Designing a helical minibinder for an aphid DUF4806 protein

How can a small protein cover an oily patch while satisfying the charges around it? That is the problem posed by this site on a DUF4806 domain-containing protein from Aphidinae, where two leucines and a phenylalanine lie among acidic and basic side chains. Nothing here is measured: all structures and effects on binding are a model's predictions.

The target sequence, possibly one domain of the protein: MSADCPLPIDNEIDLNILEDKTLGDLKFKNNLIHELSCVGGKHLKAAVKRIMSKLFTNSFLSMFSFSGKKGKKKFCDLFILPIILKSIKKQLKFKNTSDHEIEEPIKIYLAQAPFADKNKK

The starting binder, 91 residues long: MKKKKDEKEEEEKEEEKEEKVEDILETFYDFYRMAVKRKRRGEGFSREEAKRKAKIVENEFKTIKKLAPDDKELQRAFKKAVKKLKKLILS

Each trial mutates the parent sequence, meaning the best binder so far. Mutated residues always belong to the binder, whose first helix supplies contacts from positions 20 to 41, followed by a loop and a second helix.

Q: Binder Asp23 touches target Leu26, Lys29 and Asn30, while Phe31 rests against target Leu23 and Phe79. Could you tell me whether Asp23Gln with Phe31Met loses or gains predicted affinity?

A: Neither, to any clear degree, so the parent stays. Met31 covers the same hydrophobic pair. Gln23 gives up the salt bridge to target Lys29, but binder Glu26 forms one instead, perhaps compensating.

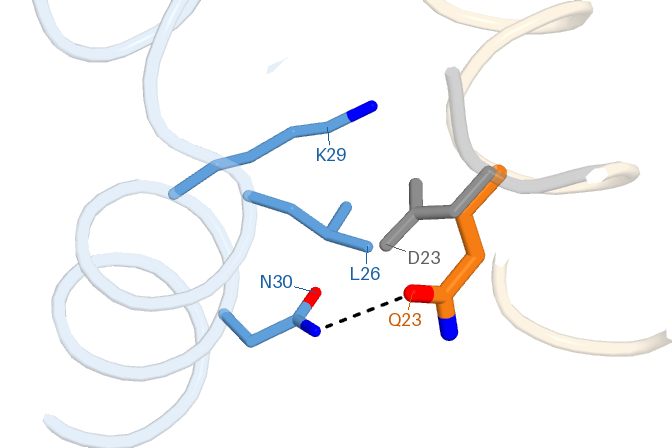
Asp23Gln beside target Leu26, Lys29 and Asn30, with the old side chain gray, the new one orange and target residues blue. Throughout, dashed lines are the polar contacts of just the one model drawn; the description keeps to bonds found in a majority of the models.

Q: In the second helix, Arg52 forms a salt bridge with target Asp20, and Ile56 lies against target Asp20 and Leu23. Do Arg52Asn and Ile56Val improve predicted recognition?

A: No, it worsens greatly, and the binder cannot be placed reliably. Losing a charge and some hydrophobic bulk together may loosen this helix's hold.

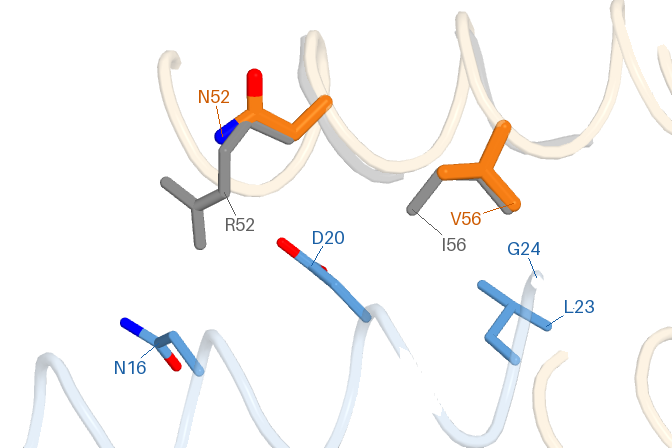
Arg52Asn and Ile56Val laid onto the parent's pose, near target Asp20 and Leu23.

Q: Glu26 pairs with target Lys86, Lys37 grazes target Asp77, Ile56 meets target Asp20 and Leu23, and Glu60 brushes target Leu23 and Gly24. Is Glu26Asp, Lys37Arg, Ile56Ala and Glu60Asp a predicted improvement?

A: No, it is a large step backward, again without a dependable placement. Shrinking position 56 is common to both setbacks and is a plausible cause, though it is not isolated.

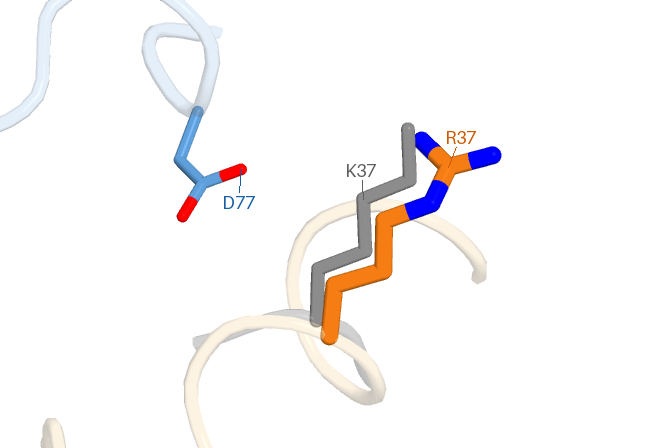
Lys37Arg laid onto the parent's pose, near target Asp77.

Q: Ile24 touches target Leu26, and Arg52 pairs with target Asp20. Is predicted binding impaired by Ile24Trp and Arg52Ser?

A: Yes, it is impaired. Trp24 still meets target Leu26, and Ser52 hydrogen-bonds to target Asn16 and Asp20. A neutral hydroxyl may be a poor substitute for a positive charge here.

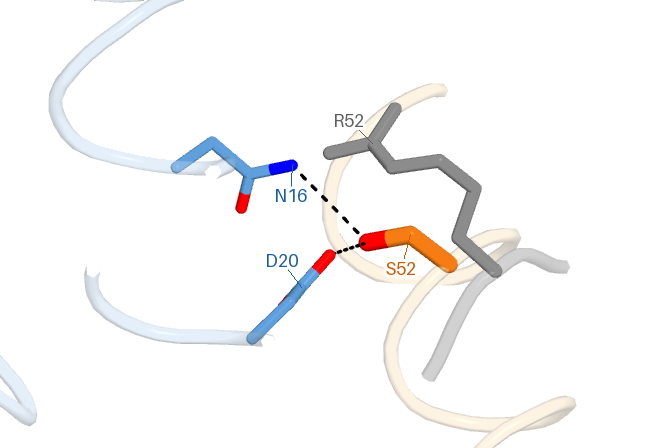
Arg52Ser beside target Asn16 and Asp20.

Q: Lys53 pairs with target Glu19 and Asp20 and leans on target Leu23; Ile56 touches the latter two. Does predicted affinity rise or fall with Lys53Arg and Ile56Leu?

A: It falls. Both keep their partners, and Arg53 also reaches target Phe79, so the contacts do not explain the loss. Exact shape may matter.

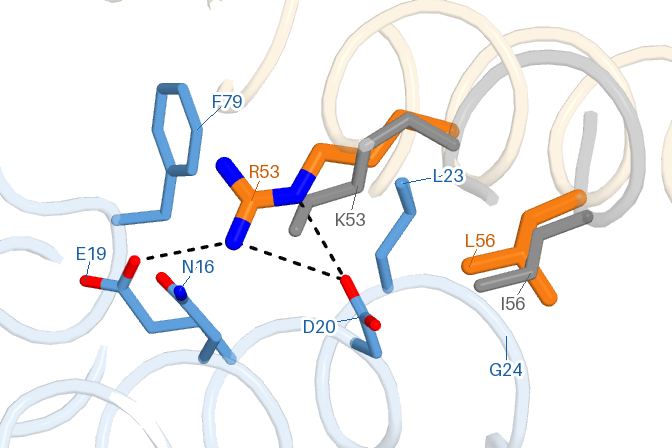
Lys53Arg and Ile56Leu beside target Glu19, Asp20, Leu23 and Phe79.

Q: Phe31 covers target Leu23 and Phe79, while the loop's Glu43 sits near the like charge of target Asp77. Do Phe31Met and Glu43Leu give better modelled recognition?

A: No, it worsens. Met31 keeps both partners, and Leu43 removes the repulsion and touches target Lys74. The contacts offer no clear reason, although leucine may be ill suited to such charged surroundings.

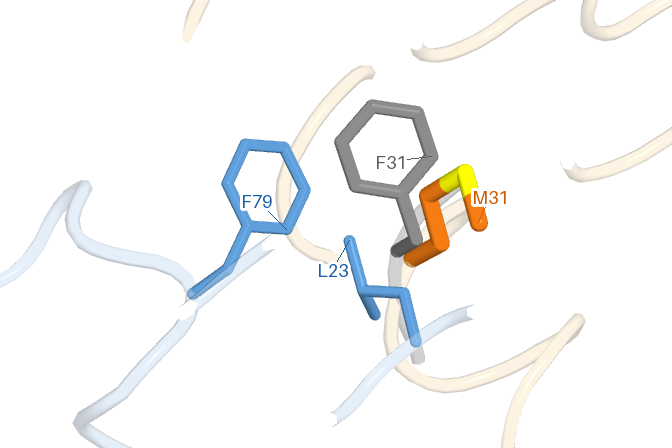
Phe31Met beside target Leu23 and Phe79.

Q: Lys4 has no lasting target contact, Asp23 meets target Leu26, Lys29 and Asn30, Met34 rests on target Asp77 and Phe79, and Lys37 grazes target Asp77. Is Lys4Glu, Asp23Gln, Met34Ile and Lys37Arg a predicted improvement?

A: Yes, and all four enter the parent sequence. Ile34 adds target Pro82, while Arg37 forms a salt bridge with target Asp77 and a hydrogen bond to the backbone of target Cys76. Glu4 stays clear, and Gln23 loses only the salt bridge. Wider hydrophobic coverage and arginine's multiple hydrogen-bond donors are likely contributors, but cannot be separated.

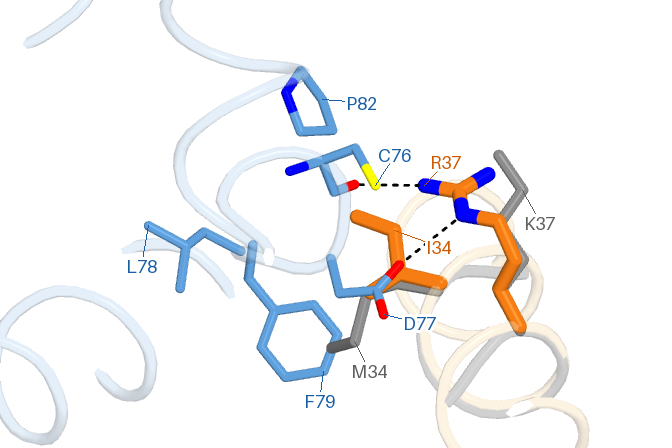
Met34Ile and Lys37Arg beside target Cys76, Asp77, Phe79 and Pro82.

Q: Phe31 and Ile34 together cover target Leu23, Asp77, Phe79 and Pro82; Arg37 holds target Cys76 and Asp77, and Arg52 target Asp20. Do Phe31Tyr, Ile34Met, Arg37Val and Arg52Ser impair predicted binding?

A: Yes, they do. Tyr31 and Met34 retain only target Phe79, Val37 disengages, and Ser52 hydrogen-bonds to target Asn16 and Asp20. Thinner packing and two lost salt bridges probably share the blame.

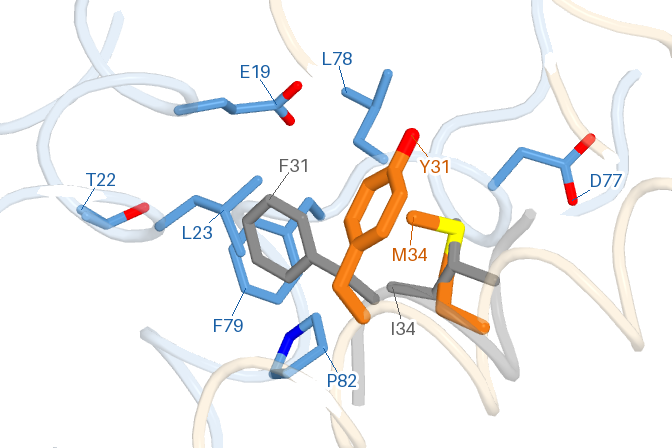
Phe31Tyr and Ile34Met near target Leu23, Asp77, Phe79 and Pro82.

Q: Phe31 lies against target Leu23 and Phe79, and Ala35 has no consistent target partner. Would you tell me whether Phe31Met with Ala35Ser loses or gains computed affinity?

A: It gains affinity, and both are carried forward. Met31 keeps the same partners, while Ser35 just brushes target Phe79. The contacts hardly explain the gain, and earlier pairs containing Met31 brought none, so context may matter.

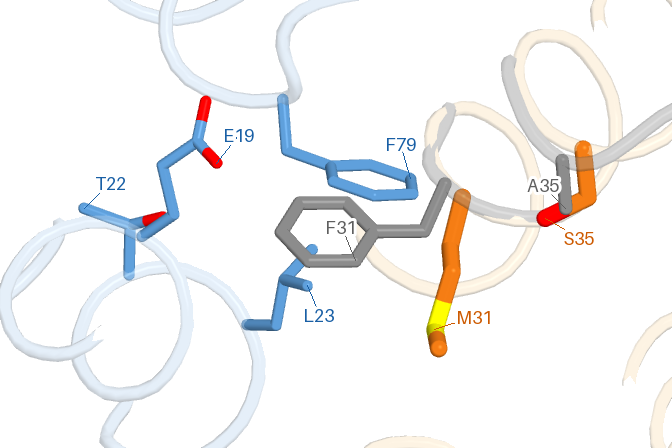
Phe31Met and Ala35Ser near target Leu23 and Phe79.

Q: Ile24 now makes no regular target contact, while Lys53 pairs with target Asp20 and touches target Leu23 and Phe79. Do Ile24Leu and Lys53Leu improve predicted recognition?

A: No, it worsens. Leu24 reaches target Leu26, but Leu53 keeps only target Phe79. Lysine probably suits this boundary because its carbon chain can pack while its tip meets an acid.

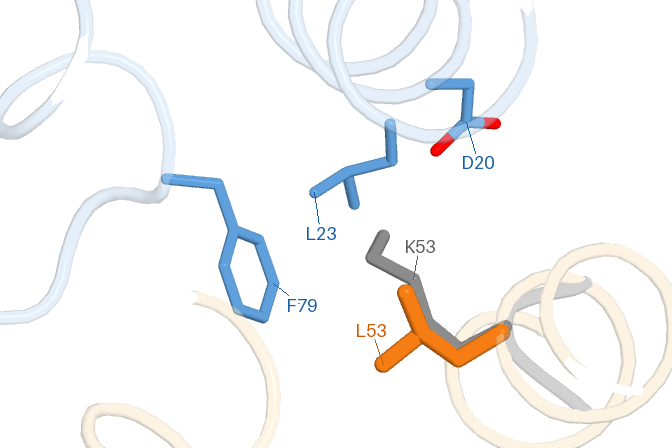
Lys53Leu near target Asp20, Leu23 and Phe79.

Q: Lys20 rests against target Leu26, and Phe61 has no stable target contact. Is Lys20Asn with Phe61Ala expected to be an improvement?

A: No, it is on par, and the parent is retained. Asn20 still touches target Leu26 and Ala61 remains uninvolved, consistent with an unchanged interface.

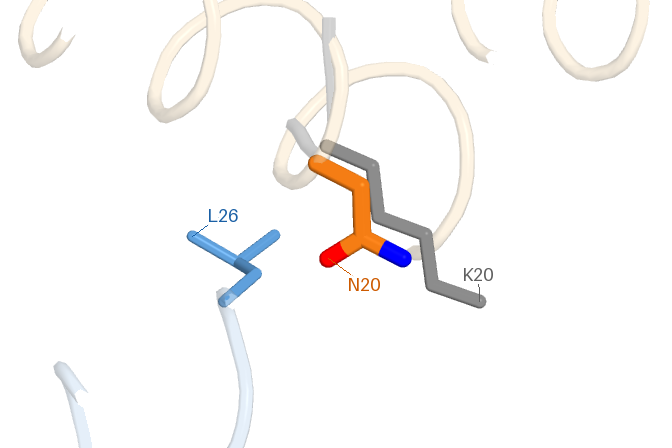
Lys20Asn beside target Leu26.

Q: Asp30 touches target Pro82 and pairs with target Lys86; Lys53 spans target Asp20, Leu23 and Phe79. Is modelled binding impaired by Asp30Ala and Lys53Tyr?

A: Yes, severely, and no trustworthy arrangement emerges. Each helix loses a charge that formed a salt bridge, and either loss could be responsible.

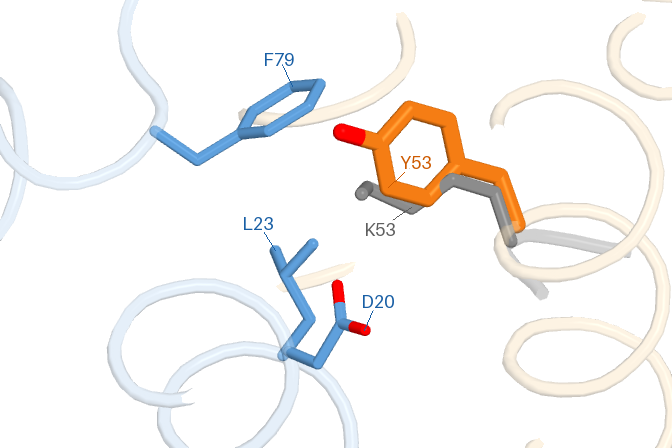
Lys53Tyr near target Asp20, Leu23 and Phe79.

Q: Gln23 touches target Leu26 and hydrogen-bonds to target Asn30, while Ile56 meets target Asp20 and Leu23. Do Gln23Ser and Ile56Tyr lose or gain predicted affinity?

A: They lose a great deal. Ser23 drops the hydrogen bond, and Tyr56 trades target Leu23 for Gly24. Serine may be too short, and the ring too bulky to sit where isoleucine does.

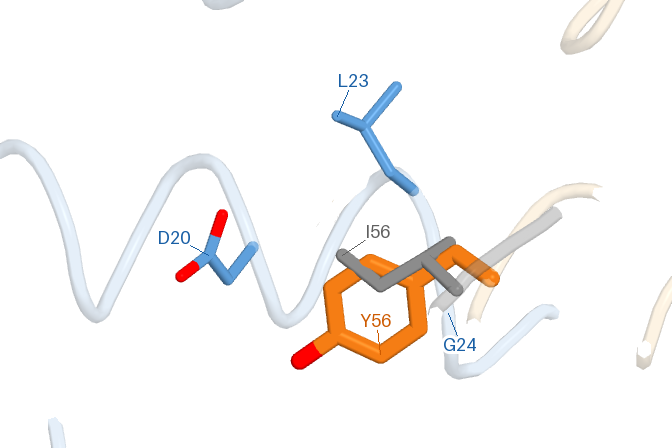
Ile56Tyr near target Asp20, Leu23 and Gly24.

Q: Asp30 meets target Pro82 and Lys86, Arg52 and Ile56 meet target Asp20, and Ile56 and, faintly, Glu60 touch target Leu23. Do Asp30Val, Arg52Asp, Ile56Tyr and Glu60Met improve computed recognition?

A: No, it worsens sharply, leaving the binder's position uncertain. Among several possible causes, Asp52 would face target Asp20 with a like charge.

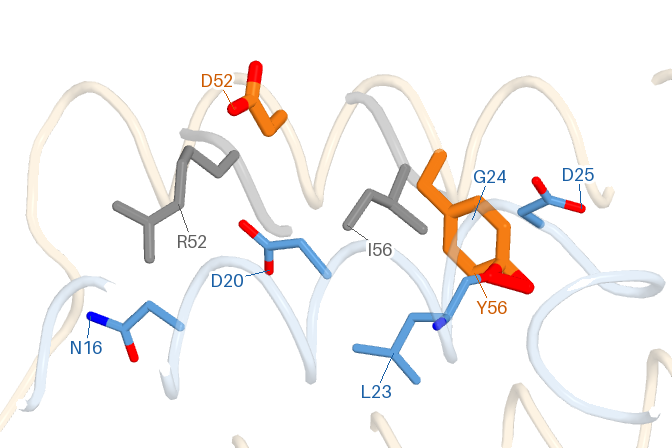
Arg52Asp and Ile56Tyr near target Asn16, Asp20 and Leu23.

Q: Lys20 touches target Leu26, and Glu60 skims target Leu23. Is Lys20Asn with Glu60Met a predicted improvement?

A: Yes, and both join the parent sequence. The contacts are unchanged and do not explain it. Asn20 brought no gain alongside Ala61, which hints that replacing an acid with methionine near target Leu23 helps.

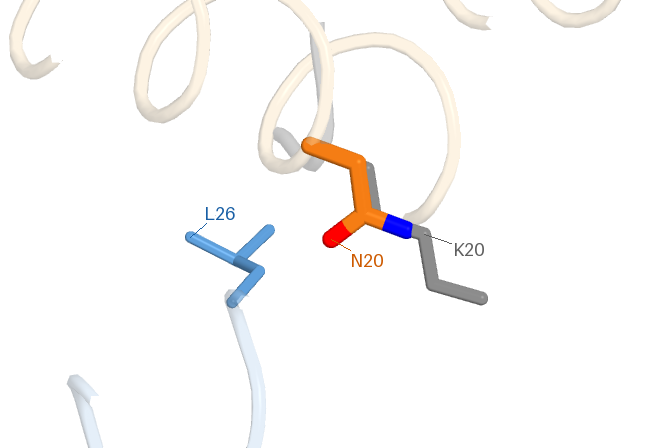
Lys20Asn beside target Leu26.

Q: Lys2 has no lasting target contact, whereas Arg41 touches target Lys74 and pairs with target Asp77. Do Lys2Ser and Arg41Ala impair predicted binding?

A: No, it is preserved, and the parent stays. Ser2 remains clear and Ala41 only grazes target Lys74. Binder Arg37 now also lies against target Asp77, perhaps making a second salt bridge unnecessary.

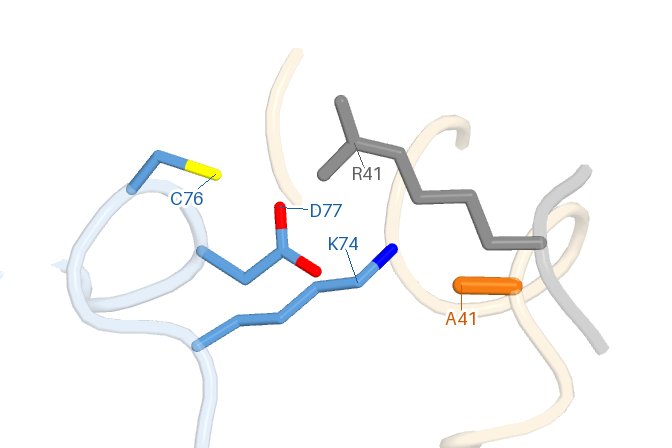
Arg41Ala near target Lys74, Cys76 and Asp77.

Q: Gln23 meets target Leu26 and Asn30, Glu26 target Lys29 and Lys86, Met31 target Leu23 and Phe79, and Arg37 target Cys76 and Asp77. Which way do Gln23Ser, Glu26Gln, Met31Val and Arg37Gln move predicted affinity?

A: They lower it. Ser23 switches to hydrogen bonds with target Lys29, and Val31 keeps its partners. Gln26 and Gln37 merely brush target Lys86 and Asp77, respectively, so lost salt bridges are a likely cause.

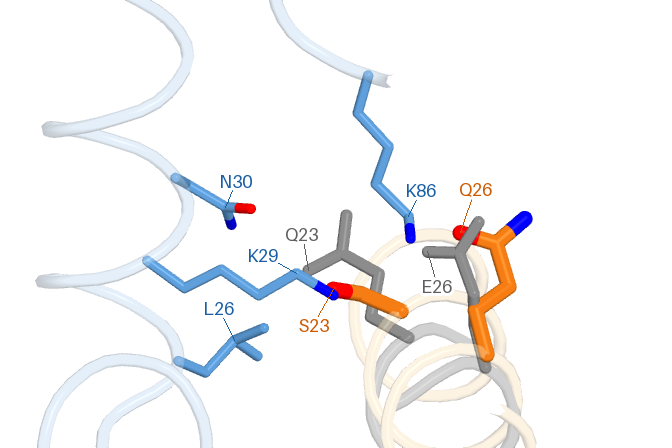
Gln23Ser and Glu26Gln near target Leu26, Lys29, Asn30 and Lys86.

Q: Glu26 meets target Lys29 and Lys86, Ser35 grazes target Phe79, Glu43 pairs with target Lys74 near Asp77, and Lys53 spans target Asp20, Leu23 and Phe79. Do Glu26Asp, Ser35Pro, Glu43Asp and Lys53Phe improve modelled recognition?

A: No, it worsens greatly. Asp26 pairs with both target lysines, but Pro35 disengages, Asp43 retains only the repulsion, and Phe53 keeps only target Phe79. Besides the two lost salt bridges, proline may distort the first helix.

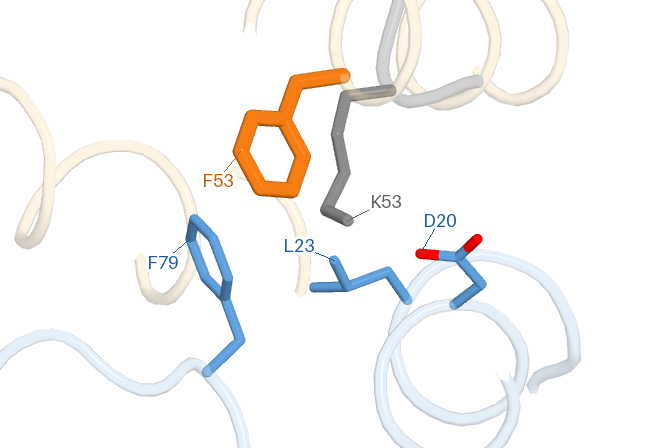
Lys53Phe near target Asp20, Leu23 and Phe79.

The best design carries Lys4Glu, Lys20Asn, Asp23Gln, Phe31Met, Met34Ile, Ala35Ser, Lys37Arg and Glu60Met. It is predicted to bind far better than the start, with a confidently modelled interface.

Its sequence is: MKKEKDEKEEEEKEEEKEENVEQILETFYDMYRISVRRKRRGEGFSREEAKRKAKIVENMFKTIKKLAPDDKELQRAFKKAVKKLKKLILS

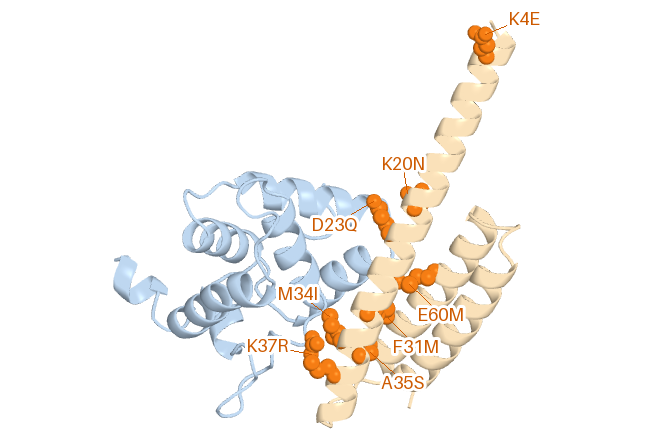
The final complex, with the target pale blue, the binder pale orange and side chains that differ from the start as orange spheres.

What does this target want? Although mutations always come in groups, the predictions favor a nonpolar center, with binder Met31, Ile34 and Ile56 covering target Leu23, Phe79 and Pro82. Around it they favor matched charges: binder Arg52 and Lys53 at target Asp20, binder Arg37 at target Asp77, and binder Glu26 and Asp30 at target Lys29 and Lys86, respectively. Binder Gln23 supplies a hydrogen bond to target Asn30, while binder Arg41 appears dispensable.

The predictions argue against removing the charge at binder position 30, 52 or 53, putting proline in the first helix, or resizing Ile56. Every variant that alters binder position 52, 53 or 56 is predicted to bind worse, even with conservative substitutions, so these are the positions to preserve first.